A proline, set in a loop just after a cysteine, was the landmark of this site on a 4Fe-4S dicluster domain-containing protein from the Terrabacteria group. Its ring offered a rigid, nonpolar surface, with an asparagine and an aspartate following it. The binder was an antibody Fv, numbered here sequentially along each chain.

Target sequence: MYYVTVDIDLCEACGDCVATCPNDAFVMSETDGKEHAEFVGDDDCIGCESCVAVCPTGALTLVEM

Starting design: VH: QVQLVQSGAEVKKPGSSVKVSCKASGGSSRVHGISWVRQAPGQGLEWMGWIIPFFGATNYAQKFQGRVIITADESSNTAYMELNSLKSEDTAVYYCAKIKVALFFGGGLLARERFEIWGQGTMVTVSS VL: DIVLTQTPLSLPVSLGDQASISCRSSQSLVSEYFGNLLHWYLQKPGQSPKLLIYKASKRFSGVPDRFSGSGSGTDFTLKISRVEAEDLGVYFCSQDNDDGSGTFGAGTKLELK

All structures and binding outcomes below came from computation, and none was measured. Each mutant was built on and compared with the incumbent, the best design up to that point.

## Mutant 1: heavy K100E+G106Y

The heavy K100E+G106Y mutant was predicted to bind less avidly than the incumbent. In CDR-H3, heavy K100 had formed a salt bridge with target D24 and hydrogen bonds to the backbone of target V18 and A19, while heavy G106 had grazed target C48. The mutant could not be placed reliably. Glutamate cannot donate those bonds and may have repelled the aspartate, but the bulky tyrosine could also have interfered.

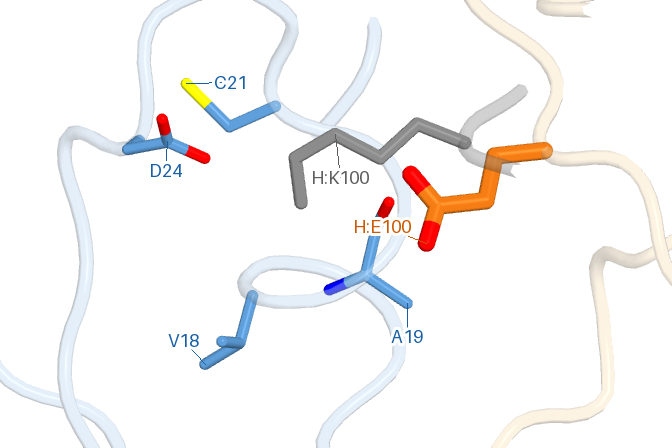
Heavy K100E beside target V18, A19, C21 and D24, with the old side chain gray, the new one orange and target residues blue. Each close-up shows one of several predicted models, with close polar atoms joined by dashes; the discussion ignores those that don't recur across predictions.

## Mutant 2: heavy F105G+E113N

Next came heavy F105G+E113N, which lowered the computed affinity. Heavy F105 had lain against target I46, G47 and C48, sharing a backbone hydrogen bond with the cysteine, whereas heavy E113 had no lasting contact. No dependable pose emerged. Losing the ring and loosening CDR-H3 with glycine offered one explanation, though the swaps were not separated.

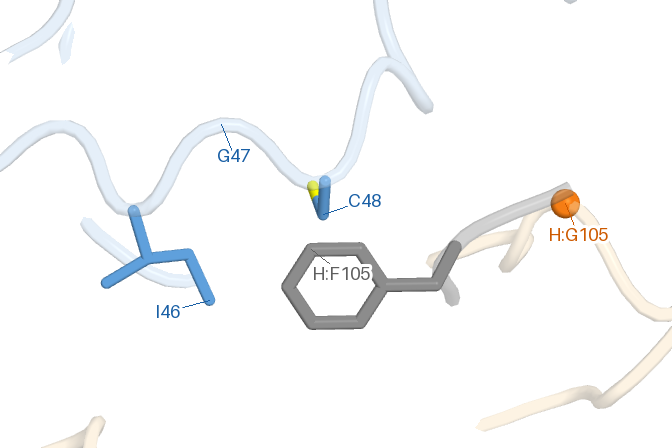
Heavy F105G beside target I46, G47 and C48.

## Mutant 3: heavy F105Y + light Y33W

The modelled interaction suffered with heavy F105Y + light Y33W. Both original rings had touched target I46, and the backbone of light Y33, in CDR-L1, had hydrogen-bonded to target N23. The new pose was uncertain. Two enlarged aromatics may have crowded the same isoleucine, but neither could be blamed alone.

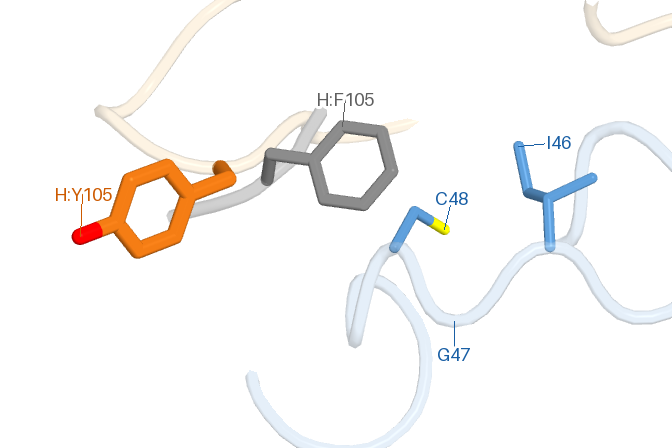
Heavy F105Y with target I46, G47 and C48.

## Mutant 4: heavy G108V + light S31D

With heavy G108V + light S31D, predicted affinity stayed about where it was. Neither loop position engaged the target steadily, before or after. Heavy F105 lost its packing against target I46 and G47 at no evident cost, suggesting that those contacts were dispensable.

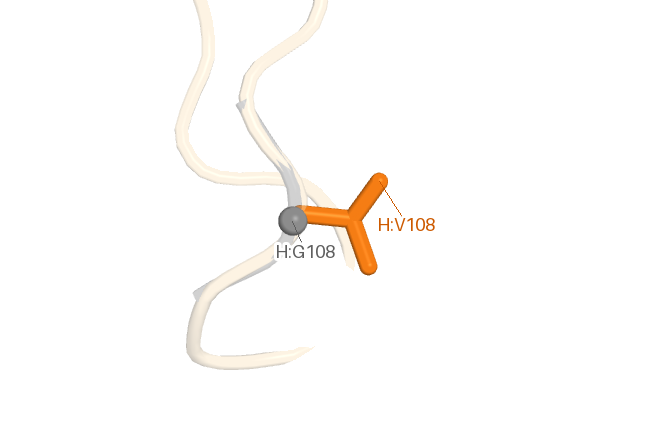
Heavy G108V, with no target residue near enough to draw.

## Mutant 5: light K55T

The light K55T mutant's computed grip was neither noticeably tighter nor looser. From CDR-L2, the lysine had hydrogen-bonded to target N23 and the backbone of target P22, and the shorter threonine kept neither bond. Water competes for exposed hydrogen bonds, which may explain why these were worth so little.

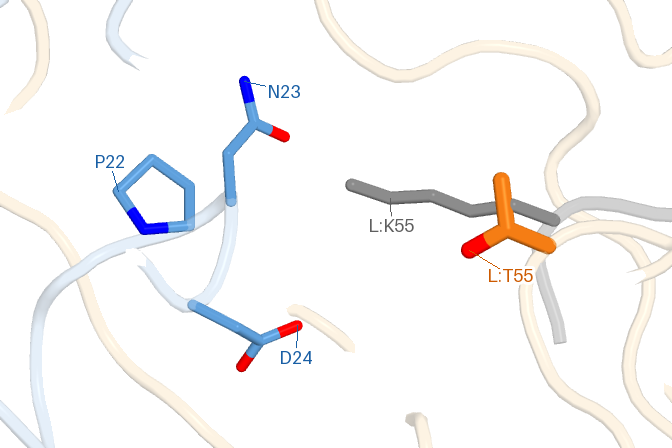
Light K55T near target P22, N23 and D24.

## Mutant 6: heavy V31K + light F34L

Where heavy V31K + light F34L was made, modelled affinity was preserved. In CDR-H1, the lysine kept valine's packing against target D16 and V54, adding a salt bridge to the former and a hydrogen bond to the latter's backbone. Light L34 retained the ring's contact with target P22 but lost target I46. Gains and losses may have cancelled.

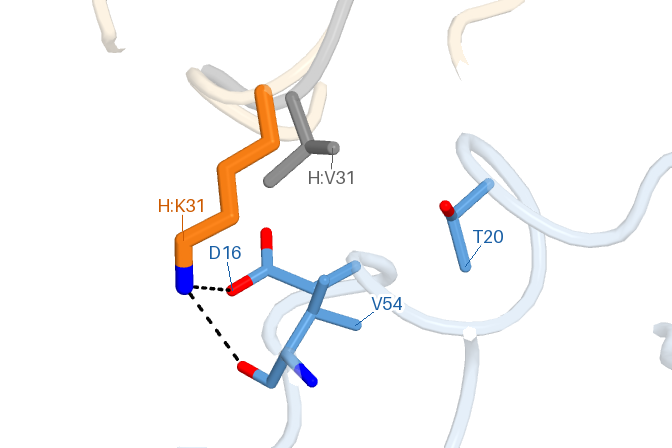
Heavy V31K among target D16, T20 and V54.

## Mutant 7: heavy V101Y+A102H

Heavy V101Y+A102H was expected to bind about as well as the incumbent. The tyrosine kept valine's backbone hydrogen bond to target T20, added one to target A19 and rested against both residues. The histidine touched target P22, as alanine had. In CDR-H1, heavy H32 gained contacts while heavy S29 and V31 lost theirs, so the interface rearranged without a net benefit.

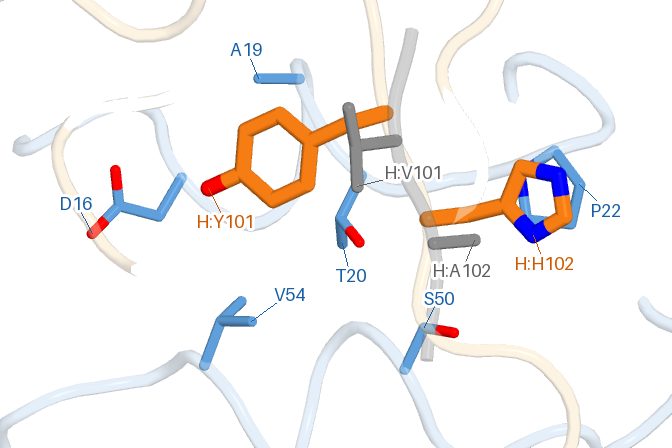
Heavy V101Y+A102H with target D16, A19, T20, P22, S50 and V54.

## Mutant 8: heavy V31Y+A102G

Heavy V31Y+A102G neither raised nor lowered the predicted affinity appreciably. The tyrosine met target D16 and V54, just as valine had. The glycine gave up alanine's contact with target P22 and only brushed target T20 and S50. The starting design remained the incumbent.

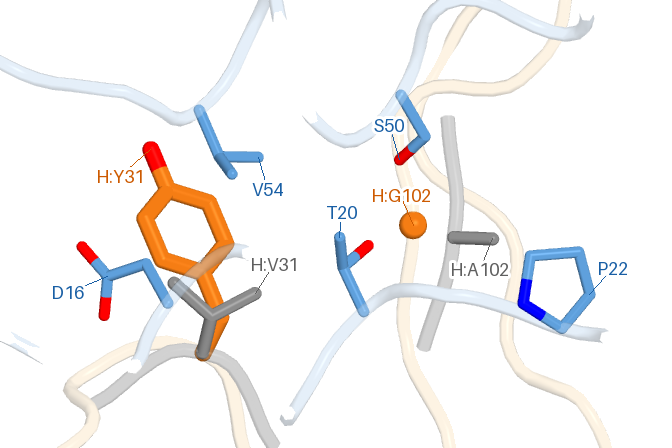
Heavy V31Y+A102G with target D16, T20, P22, S50 and V54.

## Mutant 9: light Y33R

The computed interaction benefited from light Y33R, and this mutant became the incumbent. Like tyrosine, arginine lay against target I46, as its long aliphatic stem allows, and its backbone bonded to target N23. The pose shifted, however. Heavy H32 took over target V54 from heavy V31, and heavy K100 settled against target C21 and P22 while losing its salt bridge to target D24. The unchanged local contacts did not explain the gain, which may have come from this repositioning.

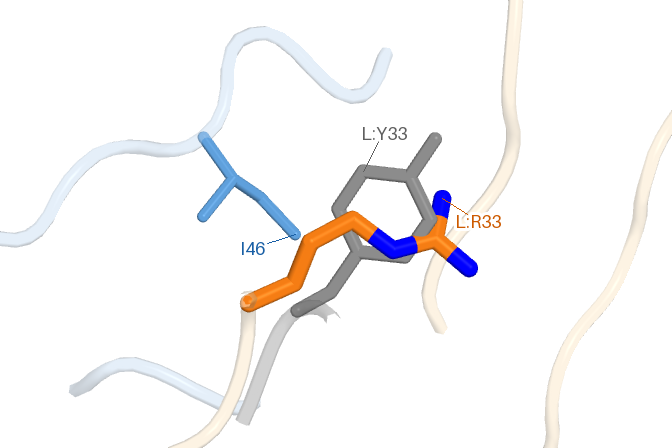
Light Y33R beside target I46.

## Mutant 10: heavy L103V

With heavy L103V, predicted affinity fell. This CDR-H3 leucine had covered target E49 and S50, pairing backbone to backbone with the glutamate. The mutant yielded no trustworthy pose. Valine is shorter and branches next to the main chain, so it may have compromised both the packing and the hydrogen bond.

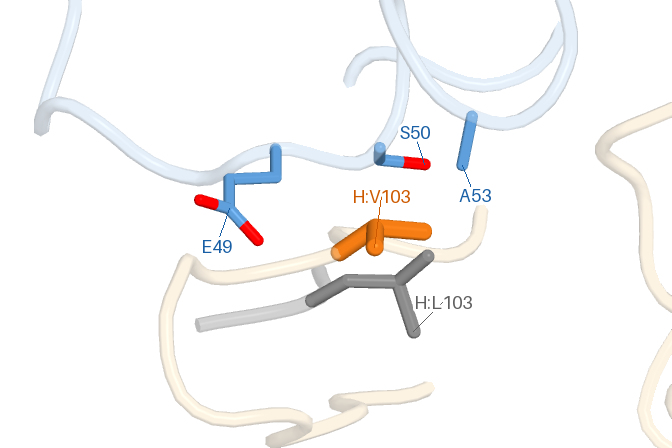
Heavy L103V laid onto the earlier design's pose, near target E49, S50 and A53.

## Mutant 11: heavy V101F + light S31D

The modelled grip of heavy V101F + light S31D was far tighter, and both swaps were carried forward. Heavy V101 had held target T20 and S50 through backbone hydrogen bonds. Phenylalanine kept these and added packing against target T20, S50 and V54, plausibly filling space between two helical segments. Light 31 again made no steady contact. The contacts thus pointed to the ring, although no mutant tested it alone.

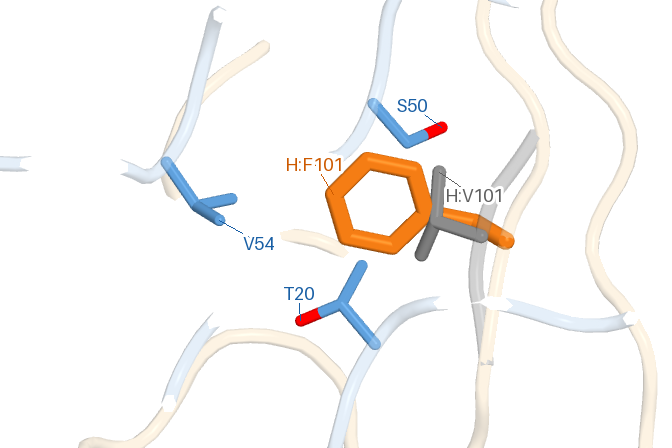
Heavy V101F among target T20, S50 and V54.

## Mutant 12: heavy F54L+A111P

When heavy F54L+A111P was made, computed affinity climbed, giving a new incumbent. In CDR-H2, phenylalanine had touched target A53, whereas leucine met target V54. Heavy 111 had no lasting contact in either form, but proline may have stiffened CDR-H3. Elsewhere, heavy L103 traded a hydrogen bond to target S50 for packing, and heavy R30 lost a salt bridge to target D16. Either swap could have supplied the gain.

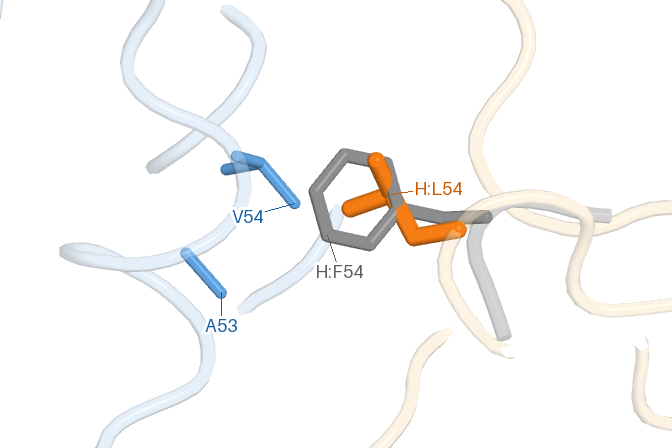
Heavy F54L beside target A53 and V54.

## Mutant 13: heavy F55L

The heavy F55L mutant was predicted to bind about as avidly as the incumbent, and was not kept. The CDR-H2 ring had only skimmed target A53, and leucine made no steady contact, consistent with a position on the rim of the interface.

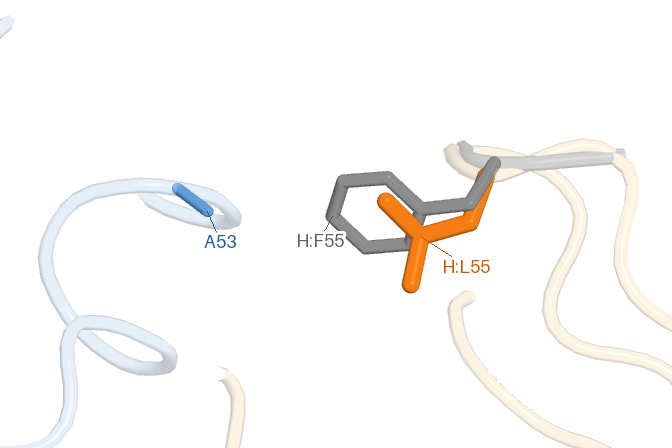
Heavy F55L near target A53.

## Mutant 14: heavy S28Y

Heavy S28Y lowered the modelled affinity sharply. The CDR-H1 serine had scarcely reached target E12, A13 and C14. Tyrosine pressed against target C14, G15 and M28 and hydrogen-bonded to target E35. However, heavy S29 and R30 lost their hydrogen bonds to target D16, and heavy K100 its packing against target C21. The large ring apparently won its contacts by displacing more valuable ones.

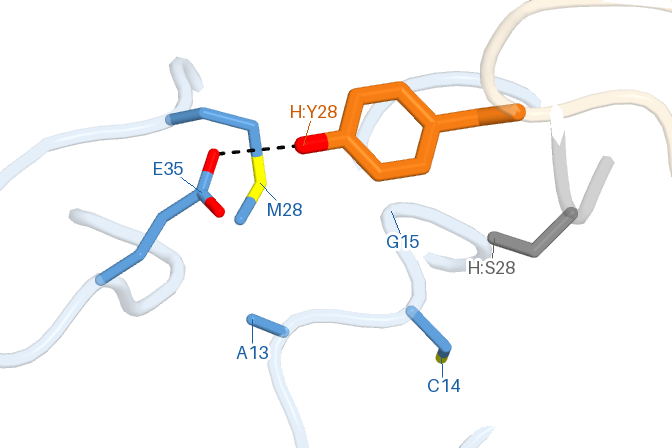
Heavy S28Y with the old binder laid onto the new pose, near target A13, C14, G15, M28 and E35.

## Mutant 15: heavy A102V

The predicted interaction suffered greatly with heavy A102V. Alanine had sat against target C48, and no reliable placement was found with valine. Size alone was an incomplete explanation, since histidine and glycine had each been tolerated alongside other swaps when this position faced target P22. The later pose may have left less room, or valine's branching may have strained the loop.

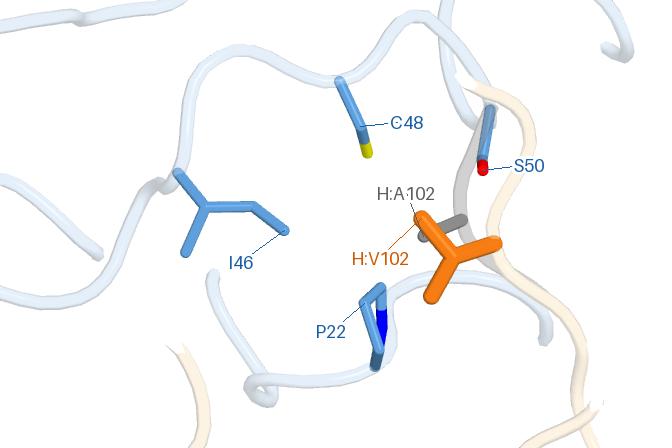
Heavy A102V with target P22, I46, C48 and S50.

## The resulting design

Mutant 12 was the best overall, with far stronger predicted binding than the start and a confidently modelled interface. It carried heavy F54L+V101F+A111P and light S31D+Y33R.

Final design: VH: QVQLVQSGAEVKKPGSSVKVSCKASGGSSRVHGISWVRQAPGQGLEWMGWIIPLFGATNYAQKFQGRVIITADESSNTAYMELNSLKSEDTAVYYCAKIKFALFFGGGLLPRERFEIWGQGTMVTVSS VL: DIVLTQTPLSLPVSLGDQASISCRSSQSLVDERFGNLLHWYLQKPGQSPKLLIYKASKRFSGVPDRFSGSGSGTDFTLKISRVEAEDLGVYFCSQDNDDGSGTFGAGTKLELK

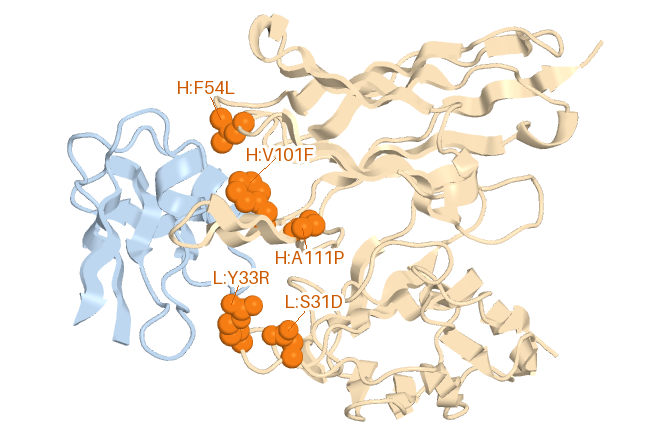
The whole final complex, with the target pale blue, the binder pale orange and side chains that differ from the start as orange spheres.

The predictions favored a CDR-H3 that combined backbone hydrogen bonds with nonpolar packing. This meant lysine at heavy 100 for the backbone of target A19 and C21, phenylalanine at heavy 101 across target T20, S50 and V54, alanine at heavy 102 against target C48, and leucine at heavy 103 along target E49. Heavy F104, light R33 and light F34 surrounded target I46, while heavy K100, heavy R112 and light F34 covered target P22. On the other flank, the favored design had leucine at heavy 54 against target V54, and hydrogen bonds from heavy 29, 30 and 32 to target D16.

The models argued against a bulky ring at heavy 28 and valine at heavy 102 or 103, and less directly against an acid at heavy 100. They rewarded fit across the whole site, and an added contact or salt bridge did not guarantee stronger predicted binding.